Side chain changes in a nanobody against a Pseudidiomarina PilZ domain

The starting design was a nanobody (VHH) modelled against a PilZ domain-containing protein from Pseudidiomarina, of which the sequence here may be a single domain. Nobody measured binding; all structures and outcomes are computed predictions.

Target sequence: MATKRLNIDTEEQLRRAYMPFIKQGALFVATDDPYKLGDELTLVVRLPEDTEDTLVKGTVVWLSPATASTSDLRGIGVQFRDDKSHLRNRIETKLGNFGESASPTATM

Starting design: QVQLVESGGGLVQAGGSLRLSCAASGFTGNIIAVHWYRQAPGKEREWVAAIYIWGSNTHYADSVKGRFTISRDNAKNTVYLQMNSLKPEDTAVYYCNVEALDDSFRQYDYWGQGTQVTVSA

Folding the sequences together gives this model.
């Protein structure tokens, strides 16, 4: 079981990583490491202003398209599988105005 | 039924500007990213820019960085490519590519028909 650490220092970094449209919530993880859909991993997440890490199990549900020229476009979407620490709700709380300013209507 | 409509192409002199649009409709899943690609005559299609729908995640090919800007209008379900300081080497058919994810996490991509951009010297 692979482990990935995400140290997210700012609200903007958190907003860029959080994928709210994925059922149960998900985080985008920038990586050049090879993954396949269905791979399982543990995320060790440090949220902005938190002093403790949060562990959550996740499943790779999205792979960025391969592009030869842009490494910061490459990564994976990791869906929370067993969110015992309520990481999804804690992220949405830290983003505050998430529903008003962060996302389009449900059709987008 | 999924529809992608590109518009905004045309003929422009070098140094000029154009704004391309990609309007999406009929999606039943979640749109997760929109890309622009271009293909010049006799060349392979090349990636130009991308926007992920979450956050302000925009990305550019080195050849267009600083000149092109990708943006999104959530109210109109439309993605734009603002192209400034155009050069003859930007001449190509520009394609919109939409990446979507369904509830079973299957990935799809859809392609528009393309819009011609011609930059005269």
């Amino acid at each position: 079981m692979a482990t990935k650490r995400l140290n997210i220092d700012t609200e903007e970094q958190l907003r860029r990583a959080y994928m709210p449209f994925i059922k149960q919530g998900a985080l985008f993880v920038a990586t050049d490491d090879p993954y396949k859909l269905g791979d399982e991993l543990t995320l060790v997440v440090r949220l902005p202003e938190d002093t403790e890490d949060t562990l959550v199990k996740g499943t790779v549900v999205w792979l960025s398209p391969a592009t030869a020229s842009t490494s910061d476009l490459r990564g994976i979407g990791v869906q929370f599988r067993d969110d015992k620490s309520h990481l999804r709700n804690r992220i949405e709380t830290k983003l505050g105005n998430f529903g008003e300013s962060a996302s389009p209507t449900a059709t987008m | 039924q999924v529809q992608l409509v590109e518009s905004g192409g045309g003929l422009v002199q070098a140094g000029g500007s154009l704004r391309l649009s990609c309007a999406a409709s009929g999606f039943t899943g979640n749109i997760i990213a929109v890309h622009w690609y271009r293909q010049a005559p006799g060349k392979e299609r090349e990636w130009v820019a991308a926007i992920y729908i979450w956050g302000s995640n925009t990305h550019y090919a080195d050849s267009v960085k600083g000149r092109f800007t990708i943006s999104r209008d959530n109210a109109k379900n439309t993605v734009y490519l603002q192209m400034n300081s155009l050069k003859p080497e930007d001449t190509a058919v520009y394609y919109c590519n939409v990446e979507a994810l369904d509830d079973s996490f299957r990935q799809y991509d859809y392609w528009g028909q393309g819009t011609q951009v011609t930059v005269s010297a």

Numbering runs sequentially along each chain, without an antibody scheme. The target's W62 sat amid the binder's loops, touched by I32 from CDR1, Y52 and W54 from CDR2, and E99, L101 and Q107 from CDR3. CDR2 also reached target R16, F21, F28, D72 and L73, while CDR3 covered I22, V61 and Q79. From the binder's framework, W47 rested on target T70 and L73, and R72 on target M108.

1. The first candidate changed Y to L at position 52 in CDR2 and L to G at position 101 in CDR3. Y52 had touched target F28, W62 and L73 and hydrogen bonded to the L73 backbone; L101 had touched target I22 and W62. Taken together, the changes appeared to disfavor predicted binding, so the start remained the working design. No reliable pose emerged. Both changes removed bulk near target W62, a plausible cost, but their effects could not be separated.

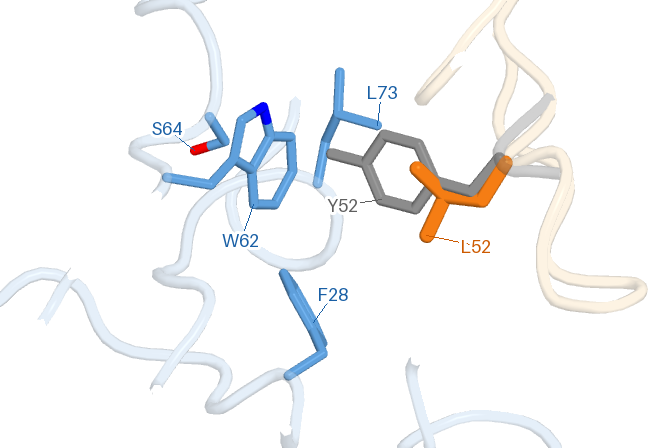
Y to L at position 52, laid onto the earlier pose, with the old side chain gray, the new one orange and target F28, W62, S64 and L73 blue. Each close-up shows one of several predicted models, with close polar atoms joined by dashes; the text follows the consensus of the predictions, so the two can differ.

2. Next came Q to L at position 107 in CDR3, where glutamine had leaned on target W62 and hydrogen bonded to the L63 backbone. This binder was predicted to underperform the working design. Its placement was uncertain, but a leucine side chain cannot make that hydrogen bond, which probably mattered.

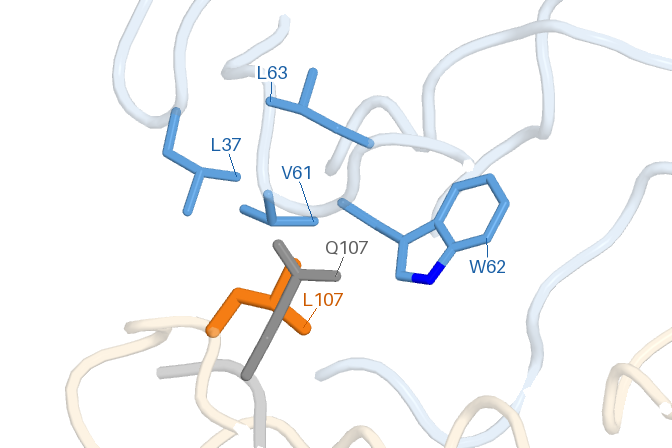
Q to L at position 107, with target L37, V61, W62 and L63.

3. This candidate paired Q to L at position 107 with T to E at position 58, a CDR2 residue that had only grazed target R16. Against the working design, the pair was predicted to give a poorer binder. There was no dependable pose. Any attraction between glutamate and target R16 apparently failed to offset the loss of glutamine.

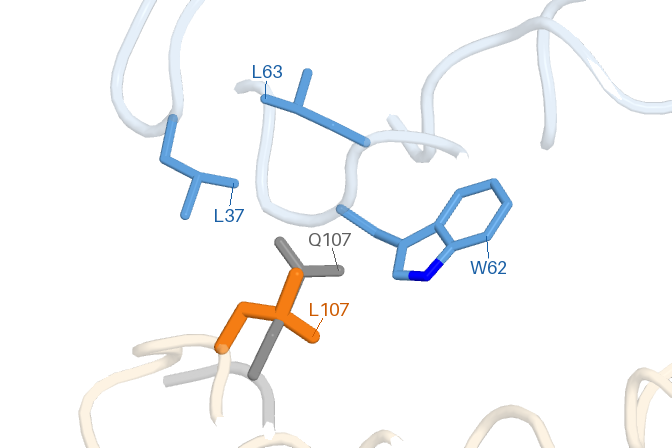
Q to L at position 107, with target L37, W62 and L63.

4. Changing F to Y at position 105 added a hydroxyl to the CDR3 ring lying against target I22, V61 and Q79. It was likely a setback. The complex could not be modelled with confidence, though the cost of burying a polar group beside isoleucine and valine would be a reasonable explanation.

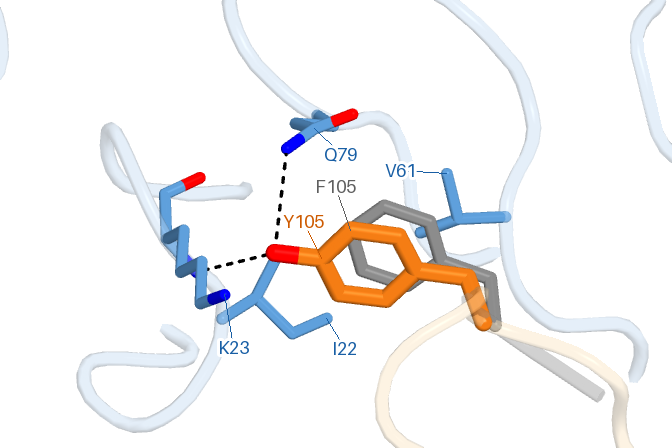
F to Y at position 105, with target I22, K23, V61 and Q79.

5. G to L at position 55 in CDR2 came with E to Y at position 99 in CDR3. G55 had brushed target R15 and R16; E99 had touched target W62 and P65 and hydrogen bonded to W62. Together, the changes appeared to disfavor computed binding. With no trustworthy pose, crowding at either site and loss of the glutamate's hydrogen bond all remained possible causes.

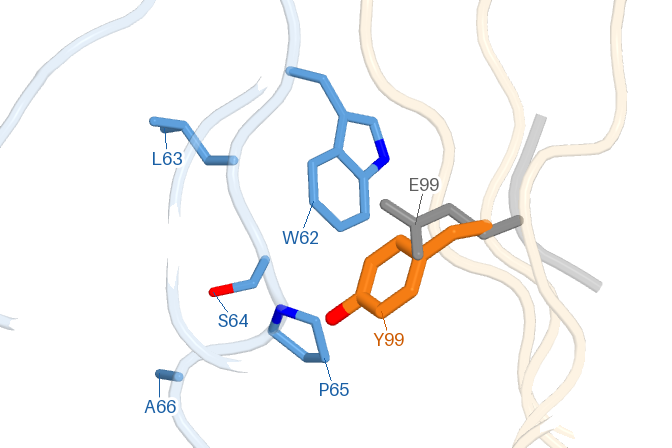
E to Y at position 99, with target W62 through A66.

6. G to N at position 55 put a small polar side chain where glycine had skimmed target R15 and R16. This binder was predicted to outbind the working design and replaced it. N55 touched target R16 and hydrogen bonded to its backbone, probably helping to anchor CDR2. Elsewhere, binder I31 gained a backbone hydrogen bond to target T105 and contact with T107, and binder H35 met target P65. Binder I53 lost its packing against target F21, as did binder W54 against target R16 and W62.

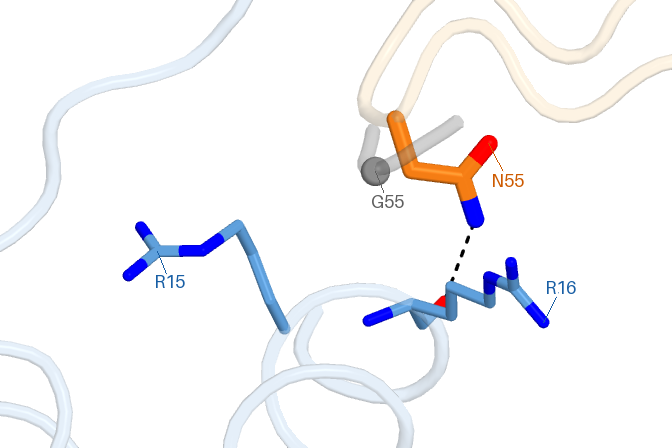
G to N at position 55, with target R15 and R16.

7. This candidate changed N to F at position 57 in CDR2 and A to G at position 100 in CDR3. N57 had rested against target R16, while A100 had no persistent contact. Against the working design, the pair was predicted to leave a poorer binder. The pose was unresolved. Glycine might have loosened CDR3, but this candidate could not assign the loss to either change.

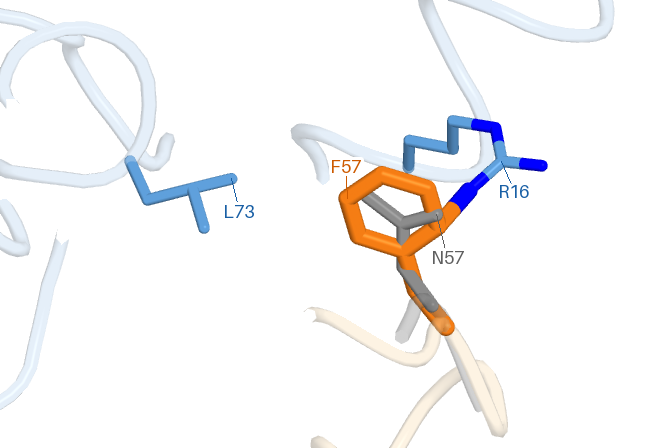
N to F at position 57, with target R16 and L73.

8. N to R at position 57 replaced the same asparagine beside target R16. The change was likely a setback. No convincing pose resulted; repulsion between the two positively charged arginines was a plausible reason.

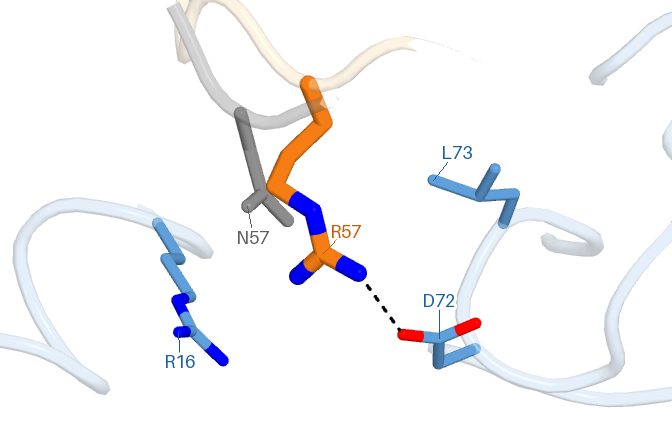
N to R at position 57, with target R16, D72 and L73.

9. F to K at position 105 replaced the ring touching target I22, V61 and Q79. On its own, it appeared to strongly disfavor predicted binding. The binder could not be placed reliably. Together with the tyrosine result, this suggested that the patch preferred a nonpolar ring and tolerated a flexible, charged chain even less than a hydroxyl.

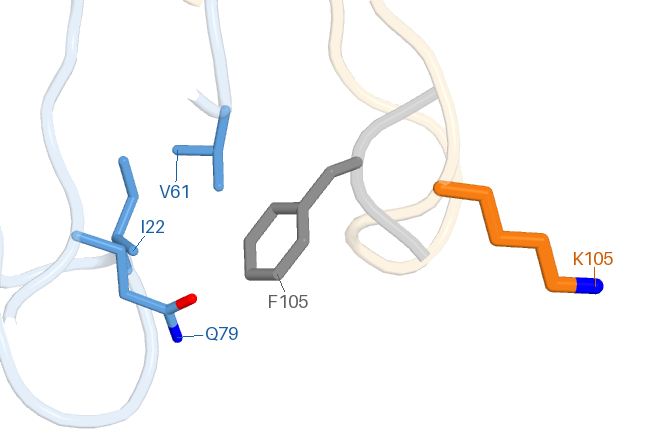
F to K at position 105, laid onto the earlier pose, with target I22, V61 and Q79.

10. Here N to F at position 57, beside target R16, was paired with D to N at position 109, a CDR3 residue without lasting target contact. This binder was expected to outbind the working design, and both changes were carried forward. F57 lay against target R16, where an aromatic face could suit arginine's positive charge, and N109 still made no regular contact. Binder W54 and E99 gained packing against target W62, while E99 lost target P65. Since F57 had also been in candidate 7, the accompanying change evidently mattered, and neither change here could take sole credit.

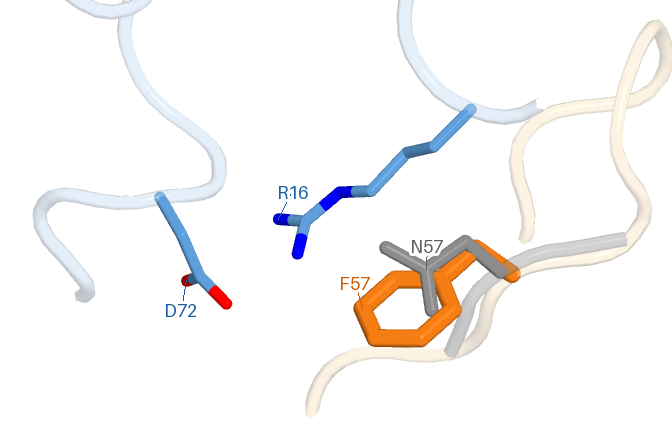
N to F at position 57, with target R16 and D72.

11. I to K at position 31 altered a CDR1 residue nestled against A106, T107 and M108 in the target's C-terminal tail. Against the working design, it was predicted to give a poorer binder. K31 held no steady contact, and binder A24, V34 and R72 lost interactions with target M108. Isoleucine had probably helped seat the tail on a hydrophobic surface that lysine disrupted.

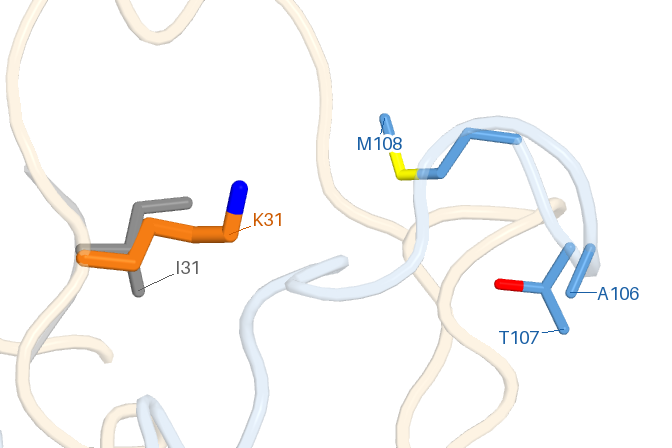
I to K at position 31, with target A106, T107 and M108.

12. I to Q at position 31 substituted a neutral amide for the isoleucine against those same tail residues. It was likely a setback. Q31 did not engage the target consistently; binder A24 and V34 lost target M108, and binder N77 lost target T107. That pointed to the loss of hydrophobic packing, since charge alone could not explain both results.

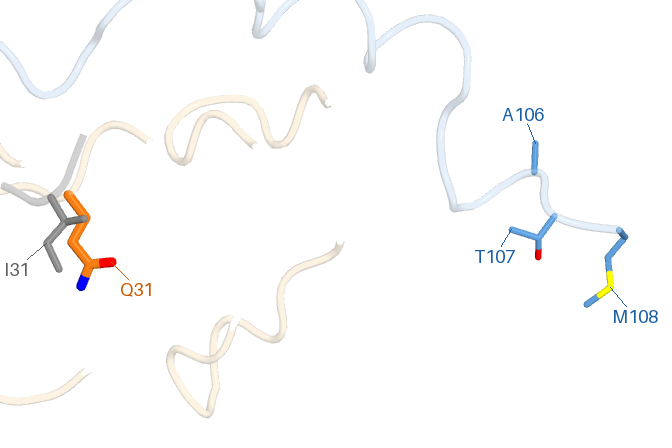
I to Q at position 31, with target A106, T107 and M108.

13. Y to G at position 52 removed a side chain that now touched target W62 and L73 and hydrogen bonded to the L73 backbone. Taken alone, it appeared to disfavor modelled binding by a wide margin. No credible pose remained. Glycine presumably left a cavity in the interface and made CDR2 more flexible.

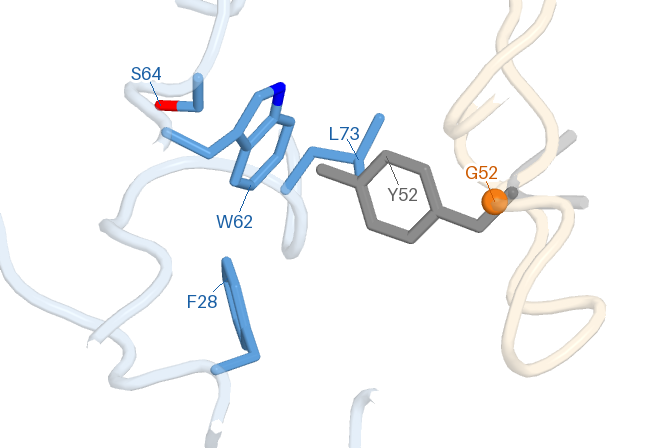
Y to G at position 52, with target F28, W62, S64 and L73.

14. Y to W at position 52 put a larger ring, without the hydroxyl, at the same site by target W62 and L73. This binder was predicted to far outbind the working design and took its place. W52 contacted target R16, F28 and L73, giving up the W62 contact and the hydrogen bond. Binder W47 gained target A68, while binder W54 and N55 lost packing against target F28 and R16, respectively. The broader aromatic surface probably filled this site well enough to outweigh those losses.

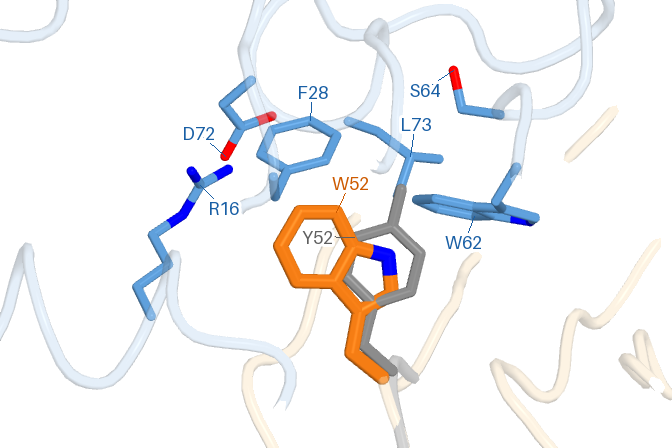
Y to W at position 52, with target R16, F28, W62 and L73.

15. Next was I to N at position 31. Isoleucine had touched target A106, T107 and M108 and shared a backbone hydrogen bond with T105. Against the working design, asparagine was predicted to leave a poorer binder. N31 kept none of those contacts. Binder W52 gained target W62, but binder N30, Y37 and H59 lost interactions with target F21, T67 and D72, respectively. Again, a polar side chain seemed unable to hold the tail.

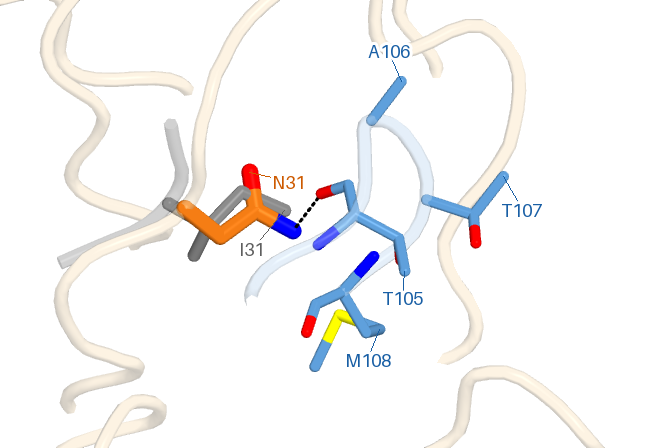
I to N at position 31, with target T105 through M108.

16. I to V at position 32 shortened a CDR1 side chain touching target F21 and W62. It was likely a wash and was not kept. V32 retained both contacts, and binder W54 picked up target P20. The smaller branched hydrophobe apparently did the same job.

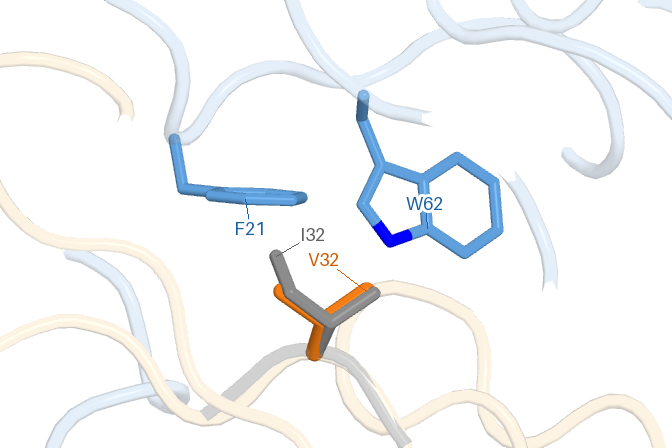
I to V at position 32, with target F21 and W62.

17. A to K at position 33 lengthened a CDR1 residue that had no stable target contact. On its own, the change appeared to sharply disfavor predicted binding. K33 touched target W62 and hydrogen bonded to S64 and the L73 backbone, and binder Q107 gained packing against target L63. However, binder Y37, W47 and H59 lost interactions with target T67, A68 and D72, respectively. Burying a long, charged side chain probably cost more than its new bonds returned.

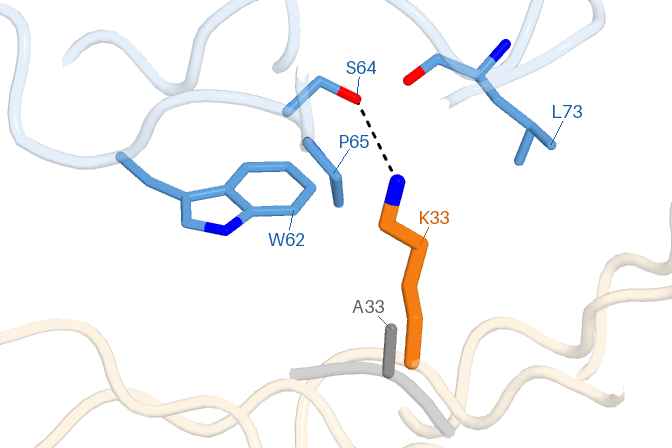
A to K at position 33, with target W62, S64, P65 and L73.

The best design overall was candidate 14, carrying Y to W at position 52, G to N at position 55, N to F at position 57 and D to N at position 109. It was predicted to bind far better than the start, with a confidently modelled interface.

Final design: QVQLVESGGGLVQAGGSLRLSCAASGFTGNIIAVHWYRQAPGKEREWVAAIWIWNSFTHYADSVKGRFTISRDNAKNTVYLQMNSLKPEDTAVYYCNVEALDDSFRQYNYWGQGTQVTVSA

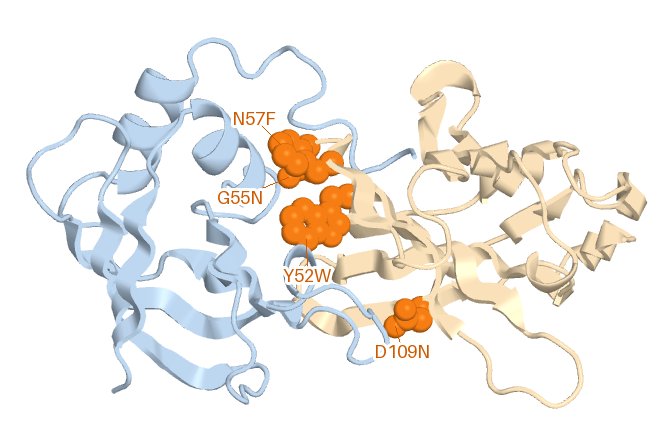
The final complex, with the target pale blue, the binder pale orange and side chains that differ from the start as orange spheres.

For this target, the predictions favored a large aromatic at binder position 52, tryptophan above the others tried, against target R16, F28 and L73. They also favored asparagine at 55, bonding to the target's R16 backbone. Phenylalanine at 57 was favored only in combination with asparagine at 109. Nonpolar side chains were preferred at the other packing sites: isoleucine at 31 for the target's tail, isoleucine or valine at 32 for its F21 and W62, and phenylalanine at 105 for its I22 and V61. Glutamine at 107 looked worth keeping for its bond to the target's L63 backbone. Binder E99 and L101 also stayed in the interface, though neither was changed alone.

The predictions argued against polar replacements at binder positions 31 and 105, glycine at 52, leucine at 107, and long, positively charged side chains at 33 or 57, even where, as at 33, they formed new hydrogen bonds.